Editing a minibinder against a SUF system Fe-S cluster assembly protein

The target is a SUF system Fe-S cluster assembly protein from Alphaproteobacteria.

Target sequence: MNNIDTKIIKNDEINTNKLSISNDDLVNALKTVFDPEIPVDIYELGLIYNIDIIKNNIVEIKMTLTAPGCPVAEEMPGWVESAIKKVHGVEKVNVEMVFDPPWDMSLMSEEARLTLNMY

Starting minibinder sequence: SIVREFQLFFFEIMEMIDEAKSKEELEEILKYYEEEKKRWLERLRKEGVSGPAEKQVKKNLENLEKEIMKRLNQ

Structure prediction before any mutation:
Amino acid sequence: MNNIDTKIIKNDEINTNKLSISNDDLVNALKTVFDPEIPVDIYELGLIYNIDIIKNNIVEIKMTLTAPGCPVAEEMPGWVESAIKKVHGVEKVNVEMVFDPPWDMSLMSEEARLTLNMY
Amino acid sequence: SIVREFQLFFFEIMEMIDEAKSKEELEEILKYYEEEKKRWLERLRKEGVSGPAEKQVKKNLENLEKEIMKRLNQ
């Protein structure tokens, strides 16, 4: 019996350029970004329309704002980029702002609605 | 709003951590963080901020500390 160099084996893989990006880590990173007007993170608000992890560990995010003329429109994409860039394995982040479909409150999660007392 | 001001502070510190080039700079950032953490926690209490906003601010403060300590250990 030995744990010694075993098994670990070495799953074996030759993973020289393969870093695994955790979906949970991406979501948790997005949860550090709050909408300044609605005190809920942008993930629970439903502002994130798509997250794709593509080749070479590039993360592409499509997101929107609660309103197109939001004062933080220039700041929010940078906050998202900064948060995702720190996730283990992420090599590059591309944030695309989209406004179709427009956001509305129906996109908020159940958690967000409960947080805001919207029964 | 207090949430916008906090998010500006949060990402300001994140940038300072990324730009730091020495352990001395990181230690200065840690001191600044510790003072600001006290001010933010006091402001939350004074303004009656509770529930999800309070939890998220506190979680982000912990994330800042972890990031600073991560860089100090490199």

Nothing here is measured: the structures and outcomes alike come from a model that predicts them.

1. Problem: With the starting design as the parent sequence, what does tyrosine in place of Phe11 do in the binder's first helix? Solution: Predicted binding is weaker, and the edit is dropped. Tyrosine adds a hydroxyl to the ring, but neither design is placed reliably on the target, so no contact explains the result.

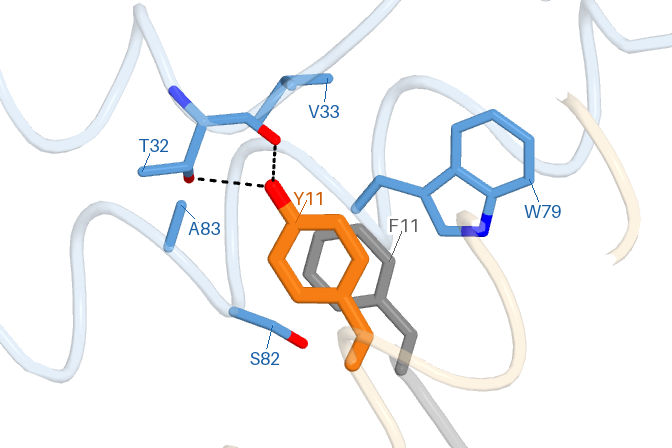
Tyrosine in place of binder Phe11, with the old side chain gray, the new one orange, and target Thr32, Val33, Trp79, Ser82 and Ala83 blue. Each close-up shows one of several predicted models, with close polar atoms joined by dashes; the discussion ignores those that don't recur across predictions.

2. Problem: What about glutamine in place of Asp18 in the binder's first helix, with phenylalanine in place of Ala53 in its third? Solution: The pair is predicted to bind worse and is discarded. One edit removes a charge and the other adds bulk, but the docking stays uncertain and their effects cannot be separated.

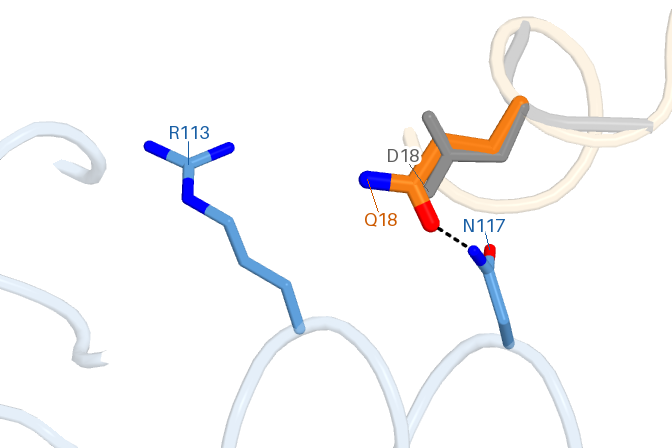
Glutamine in place of binder Asp18, with target Arg113 and Asn117 and the old binder overlaid on the new pose.

3. Problem: Suppose the binder's third helix takes aspartate in place of both Gln56 and Glu67? Solution: By the model, this design is less likely to bind, so neither edit stays. Both side chains shorten and position 56 becomes negative, but there is no dependable pose to interpret.

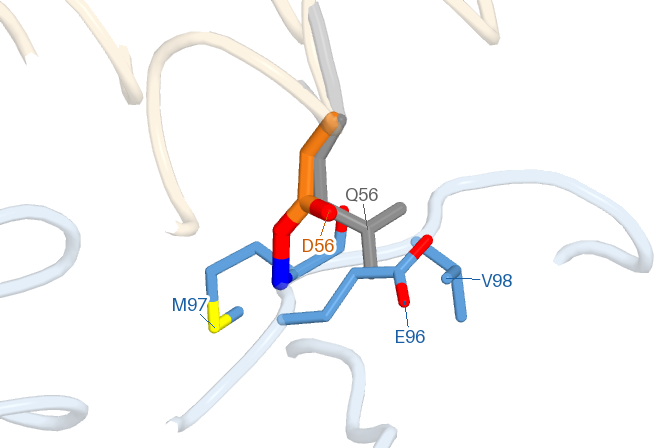
Aspartate in place of binder Gln56, with target Glu96, Met97 and Val98 and the old binder overlaid on the new pose.

4. Problem: How does the binder fare with glutamine in place of Phe10 in its first helix? Solution: Predicted affinity falls, and Phe10 stays. A polar amide replaces an aromatic ring, though with the binding site unsettled the cause is unknown.

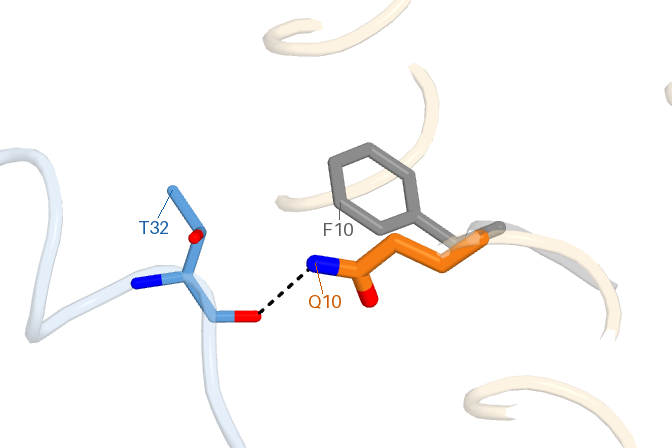
Glutamine in place of binder Phe10, shown with target Thr32.

5. Problem: What follows from leucine in place of Gln7, a nonpolar side chain for a polar one in the same binder helix? Solution: The design is predicted to bind worse, and the parent sequence stands. Again, neither version has a trustworthy placement that could explain why.

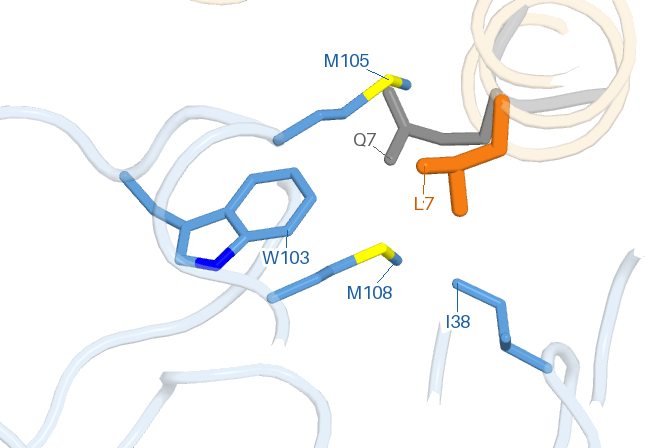
Leucine in place of binder Gln7, with target Ile38, Trp103, Met105 and Met108 and the old binder overlaid on the new pose.

6. Problem: And the reverse kind of exchange next door in the binder, asparagine in place of Leu8? Solution: Predicted binding is far stronger, and this becomes the parent sequence. The binder now has a well-defined position, with Asn8 lying against target Trp79 and hydrogen bonding to it. A short amide can make a directional bond that leucine's side chain cannot, which plausibly helps settle the first helix on this site.

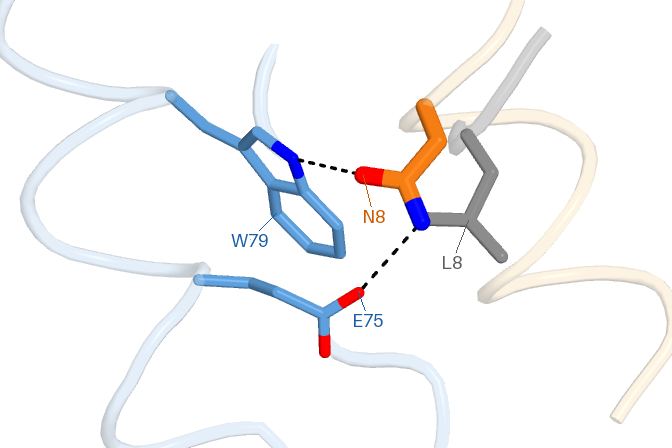
Asparagine in place of binder Leu8, shown with target Glu75 and Trp79.

7. Problem: What happens with methionine in place of Gln56 in the binder's third helix? Solution: The modelled interface deteriorates sharply, and the edit is dropped. Either side chain rests on target Phe34, but contacts vanish elsewhere. Binder Gln7 loses its hydrogen bond to the backbone of target Thr32, and binder Asn60 comes away from target Thr32 and Phe34. Removing the amide may disturb how both helices sit.

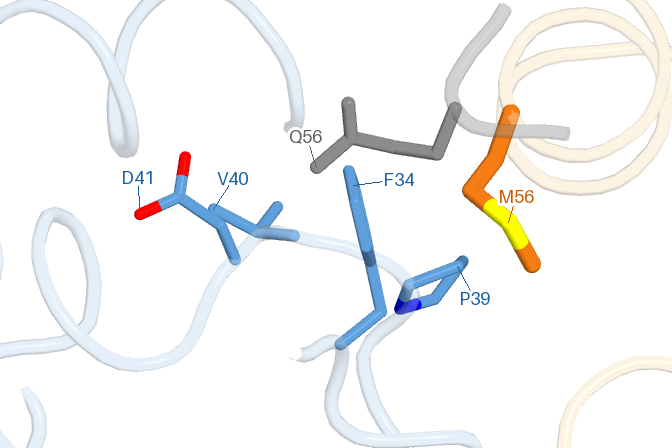
Methionine in place of binder Gln56, shown with target Phe34, Pro39, Val40 and Asp41.

8. Problem: How does the binder's first helix respond to glutamate in place of Gln7 and aspartate in place of Glu15? Solution: The design is far less likely to bind, by the model, and is set aside. In the parent sequence, Gln7 hydrogen bonds to the backbone of target Thr32 and lies against target Phe34 and Trp79, while Glu15 only grazes target Lys86. The variant has no reliable placement. Burying a charge among aromatic rings could be the cost, but this step does not isolate either edit.

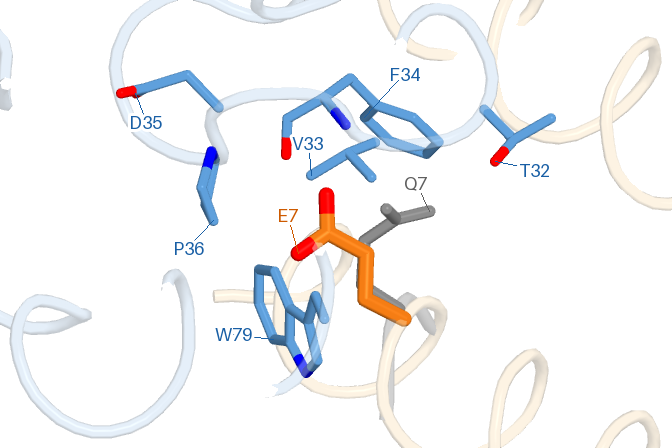
Glutamate in place of binder Gln7, overlaid on the earlier pose, with target residues including Thr32, Phe34 and Trp79.

9. Problem: What does a charge reversal in the binder's first helix do, with glutamate in place of Arg4? Solution: Predicted affinity falls, so Arg4 stays. Arginine forms a salt bridge with target Glu75 and touches target Pro36 and Val72. Glutamate keeps the latter contacts and adds target Trp79, but brings a negative charge close to Glu75, making repulsion a likely cause. Binder Asn60 also loses touch with target Phe34.

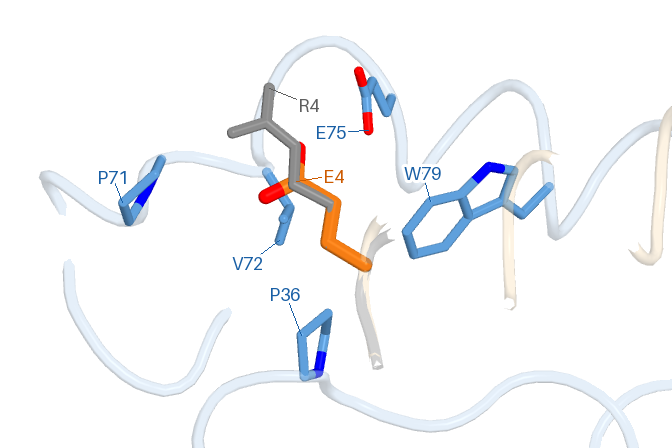
Glutamate in place of binder Arg4, shown with target Pro36, Pro71, Val72, Glu75 and Trp79.

10. Problem: What if the same binder helix carries isoleucine in place of Phe11 and glutamate in place of Asp18? Solution: Predicted binding is much weaker, and both edits are discarded. Phe11 nestles among target Val33, Trp79, Ser82 and Ala83 in the parent sequence, and Asp18 leans on target Lys86. After the edits, the docking is uncertain. A smaller, branched side chain probably fills the ring's space poorly, although the edit at position 18 may contribute.

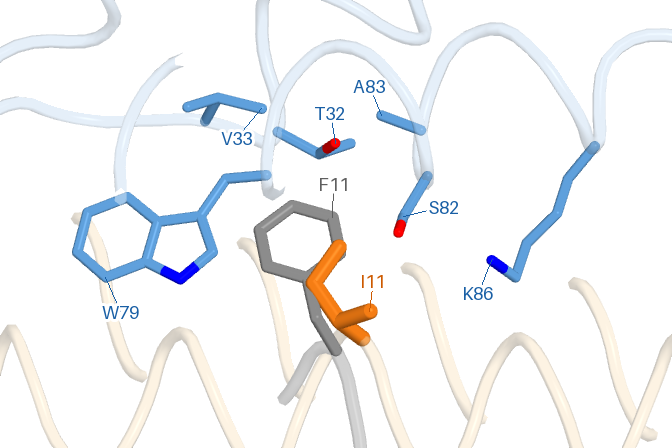
Isoleucine in place of binder Phe11, with target residues including Val33, Trp79, Ser82 and Ala83.

11. Problem: What comes of a shorter amide in the binder's third helix, asparagine in place of Gln56? Solution: Predicted binding is about the same, and the parent sequence is retained. Asparagine preserves the contact with target Phe34 and hydrogen bonds to the backbone of target Pro39, while binder Ala53 loses its contact with that proline. The gain and loss may cancel.

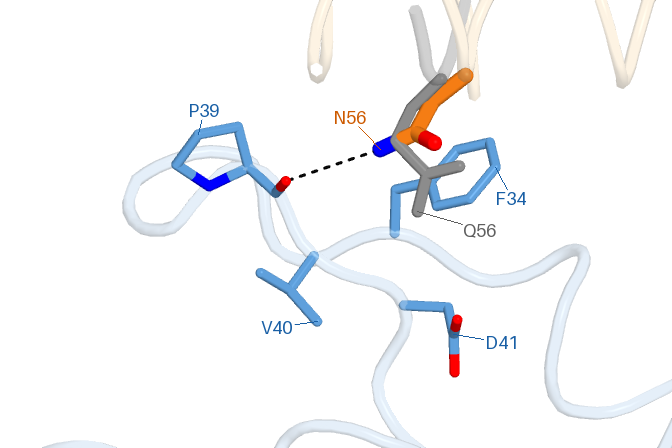
Asparagine in place of binder Gln56, shown with target Phe34, Pro39, Val40 and Asp41.

12. Problem: What is the effect of alanine in place of Ser1, in the loop that begins the binder? Solution: The design is predicted to bind worse, and Ser1 stays. Serine just brushes target Pro36, and alanine makes no lasting contact. So faint a contact explains little, though serine can cap the start of a helix and might do so here.

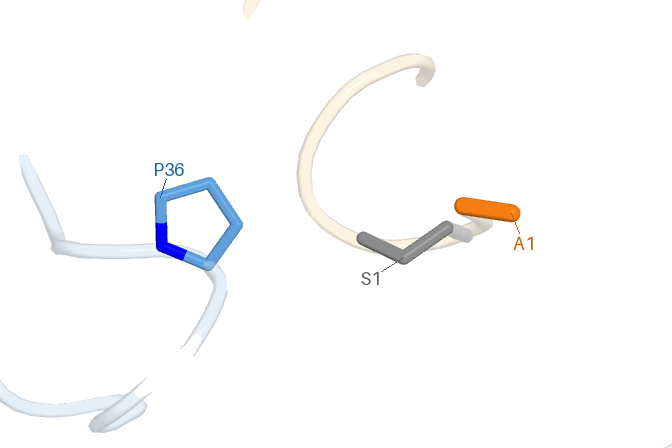
Alanine in place of binder Ser1, shown with target Pro36.

13. Problem: How do aspartate in place of Phe6 and lysine in place of Glu15 play out in the binder's first helix? Solution: Predicted affinity falls steeply, and neither edit is kept. Beforehand, Phe6 has no steady contact with the target and Glu15 scarcely reaches target Lys86. Afterwards, the binder has no settled position. Lys15 might repel Lys86, or Asp6 might unsettle the binder's own fold, and this step cannot distinguish the two.

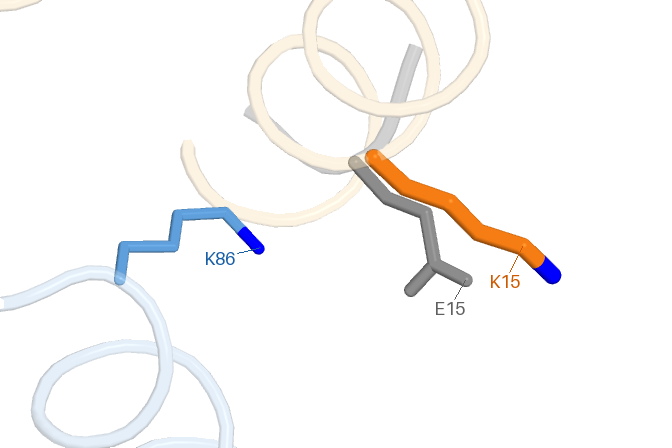
Lysine in place of binder Glu15, overlaid on the earlier pose, with target Lys86.

14. Problem: What about glutamine in place of Asn8 in the binder's first helix, with asparagine in place of Lys59 in its third? Solution: The modelled interface deteriorates, so the parent sequence stands. Gln8 touches and hydrogen bonds to target Glu75, whereas Asn8 does so with target Trp79. Neither residue at position 59 contacts the target steadily. The longer amide's switch of partner is the likelier cause, though it is not tested alone.

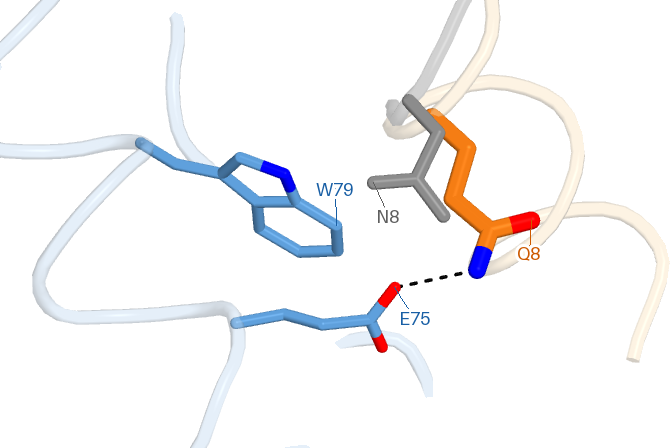
Glutamine in place of binder Asn8, shown with target Glu75 and Trp79.

15. Problem: How does a larger ring fare in the binder's first helix, with tryptophan in place of Phe11? Solution: By the model, the design is much less likely to bind, and Phe11 stays. Phenylalanine's fit against target Val33, Trp79, Ser82 and Ala83 gives way to an uncertain placement of the whole binder. The site seems to suit a plain phenyl ring, an inference consistent with the less direct evidence from tyrosine and isoleucine.

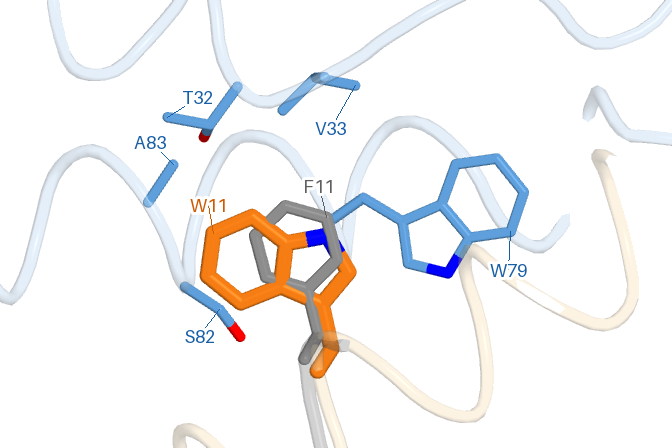
Tryptophan in place of binder Phe11, shown with target Thr32, Val33, Trp79, Ser82 and Ala83.

16. Problem: What if the binder's first helix takes leucine in place of Val3 and aspartate in place of Glu15? Solution: Predicted affinity rises greatly, and both edits enter the parent sequence. Leu3 lies against target Phe34 and Pro36, as valine does, while Asp15 turns a glancing contact with target Lys86 into a salt bridge. Leucine may cover the nonpolar patch better, and it generally favors helices more than valine, but neither edit can be credited alone. The gain comes even though binder Gln7 loses its hydrogen bond to the backbone of target Thr32. Asp15 also appears in step 8, which points suspicion there toward Glu7.

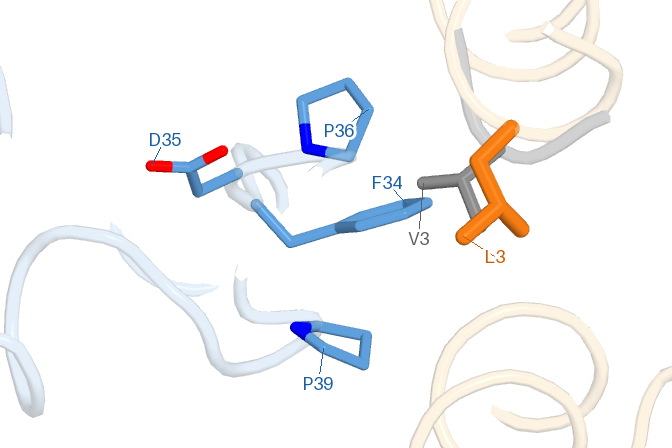
Leucine in place of binder Val3, shown with target Phe34, Asp35, Pro36 and Pro39.

17. Problem: In this parent sequence, what does methionine in place of Gln56 do in the third helix? Solution: Predicted binding is weaker, and Gln56 stays. Glutamine here touches target Phe34 and hydrogen bonds to the backbone of target Lys31. Methionine touches target Phe34 and Asp41 but lacks that bond. Together with steps 7 and 11, this suggests that an amide serves the position better than a nonpolar chain.

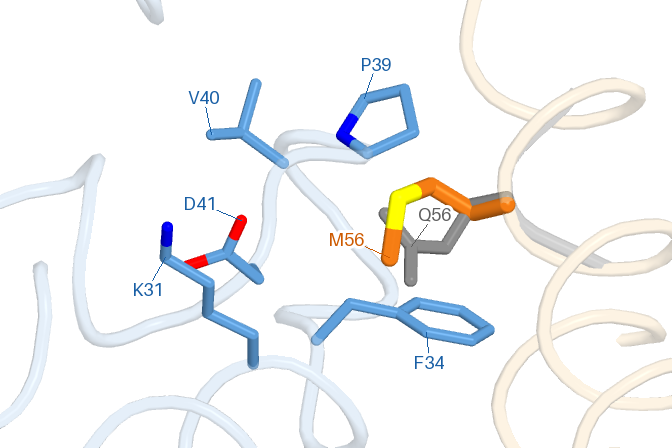
Methionine in place of binder Gln56, shown with target Lys31, Phe34, Pro39, Val40 and Asp41.

18. Problem: What results from valine in place of Asn63, farther along the binder's third helix? Solution: The modelled interface improves, and the edit is kept. Asparagine only skims target Thr32, whereas valine sits against it, perhaps because its nonpolar branches suit threonine's methyl group. Binder Gln56 also gains a hydrogen bond to the backbone of target Asp41, so some of the benefit may be indirect.

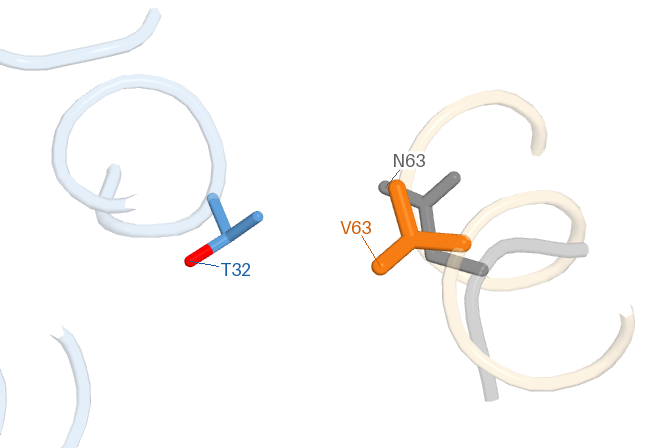
Valine in place of binder Asn63, shown with target Thr32.

The best design comes from step 18 and is predicted to bind far better than the start, with a confidently modelled interface. It carries leucine in place of Val3, asparagine in place of Leu8, aspartate in place of Glu15 and valine in place of Asn63.

Final sequence: SILREFQNFFFEIMDMIDEAKSKEELEEILKYYEEEKKRWLERLRKEGVSGPAEKQVKKNLEVLEKEIMKRLNQ

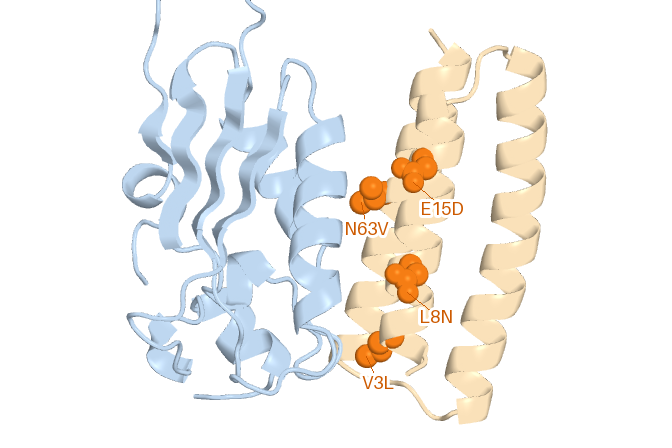
The whole final complex, with the target pale blue, the binder pale orange and the side chains that differ from the start as orange spheres.

What, then, does this target want? On the binder's first helix, the predictions favor a short amide at position 8 to hydrogen bond with target Trp79, and phenylalanine at 11 to fit among target Val33, Trp79, Ser82 and Ala83. Complementary charges flank them, with binder Arg4 meeting target Glu75 and binder Asp15 meeting target Lys86. Binder Leu3, Phe6 and a neutral Gln7 gather around target Phe34, with Gln7 bonding to its backbone. The benefit of Leu3 and Asp15 is seen only as a pair.

On the binder's third helix, the predictions favor an amide at 56 that can touch target Phe34 while bonding to nearby backbone, and a small nonpolar side chain at 63 against target Thr32. In the final model, binder Lys59 also forms a salt bridge with target Asp41, binder Asn60 bonds to the backbone of target Thr32, binder Ala53 meets target Pro39, and binder Pro52 rests on target Thr115 and Leu116, though no step isolates these positions.

The predictions argue against a negative charge at binder position 4, a larger ring at 11, leucine at 8, methionine at 56 and alanine at 1. Less certainly, since these edits come in pairs, they also disfavor an acid at 6 or 7, a longer amide at 8, isoleucine at 11 and a positive charge at 15.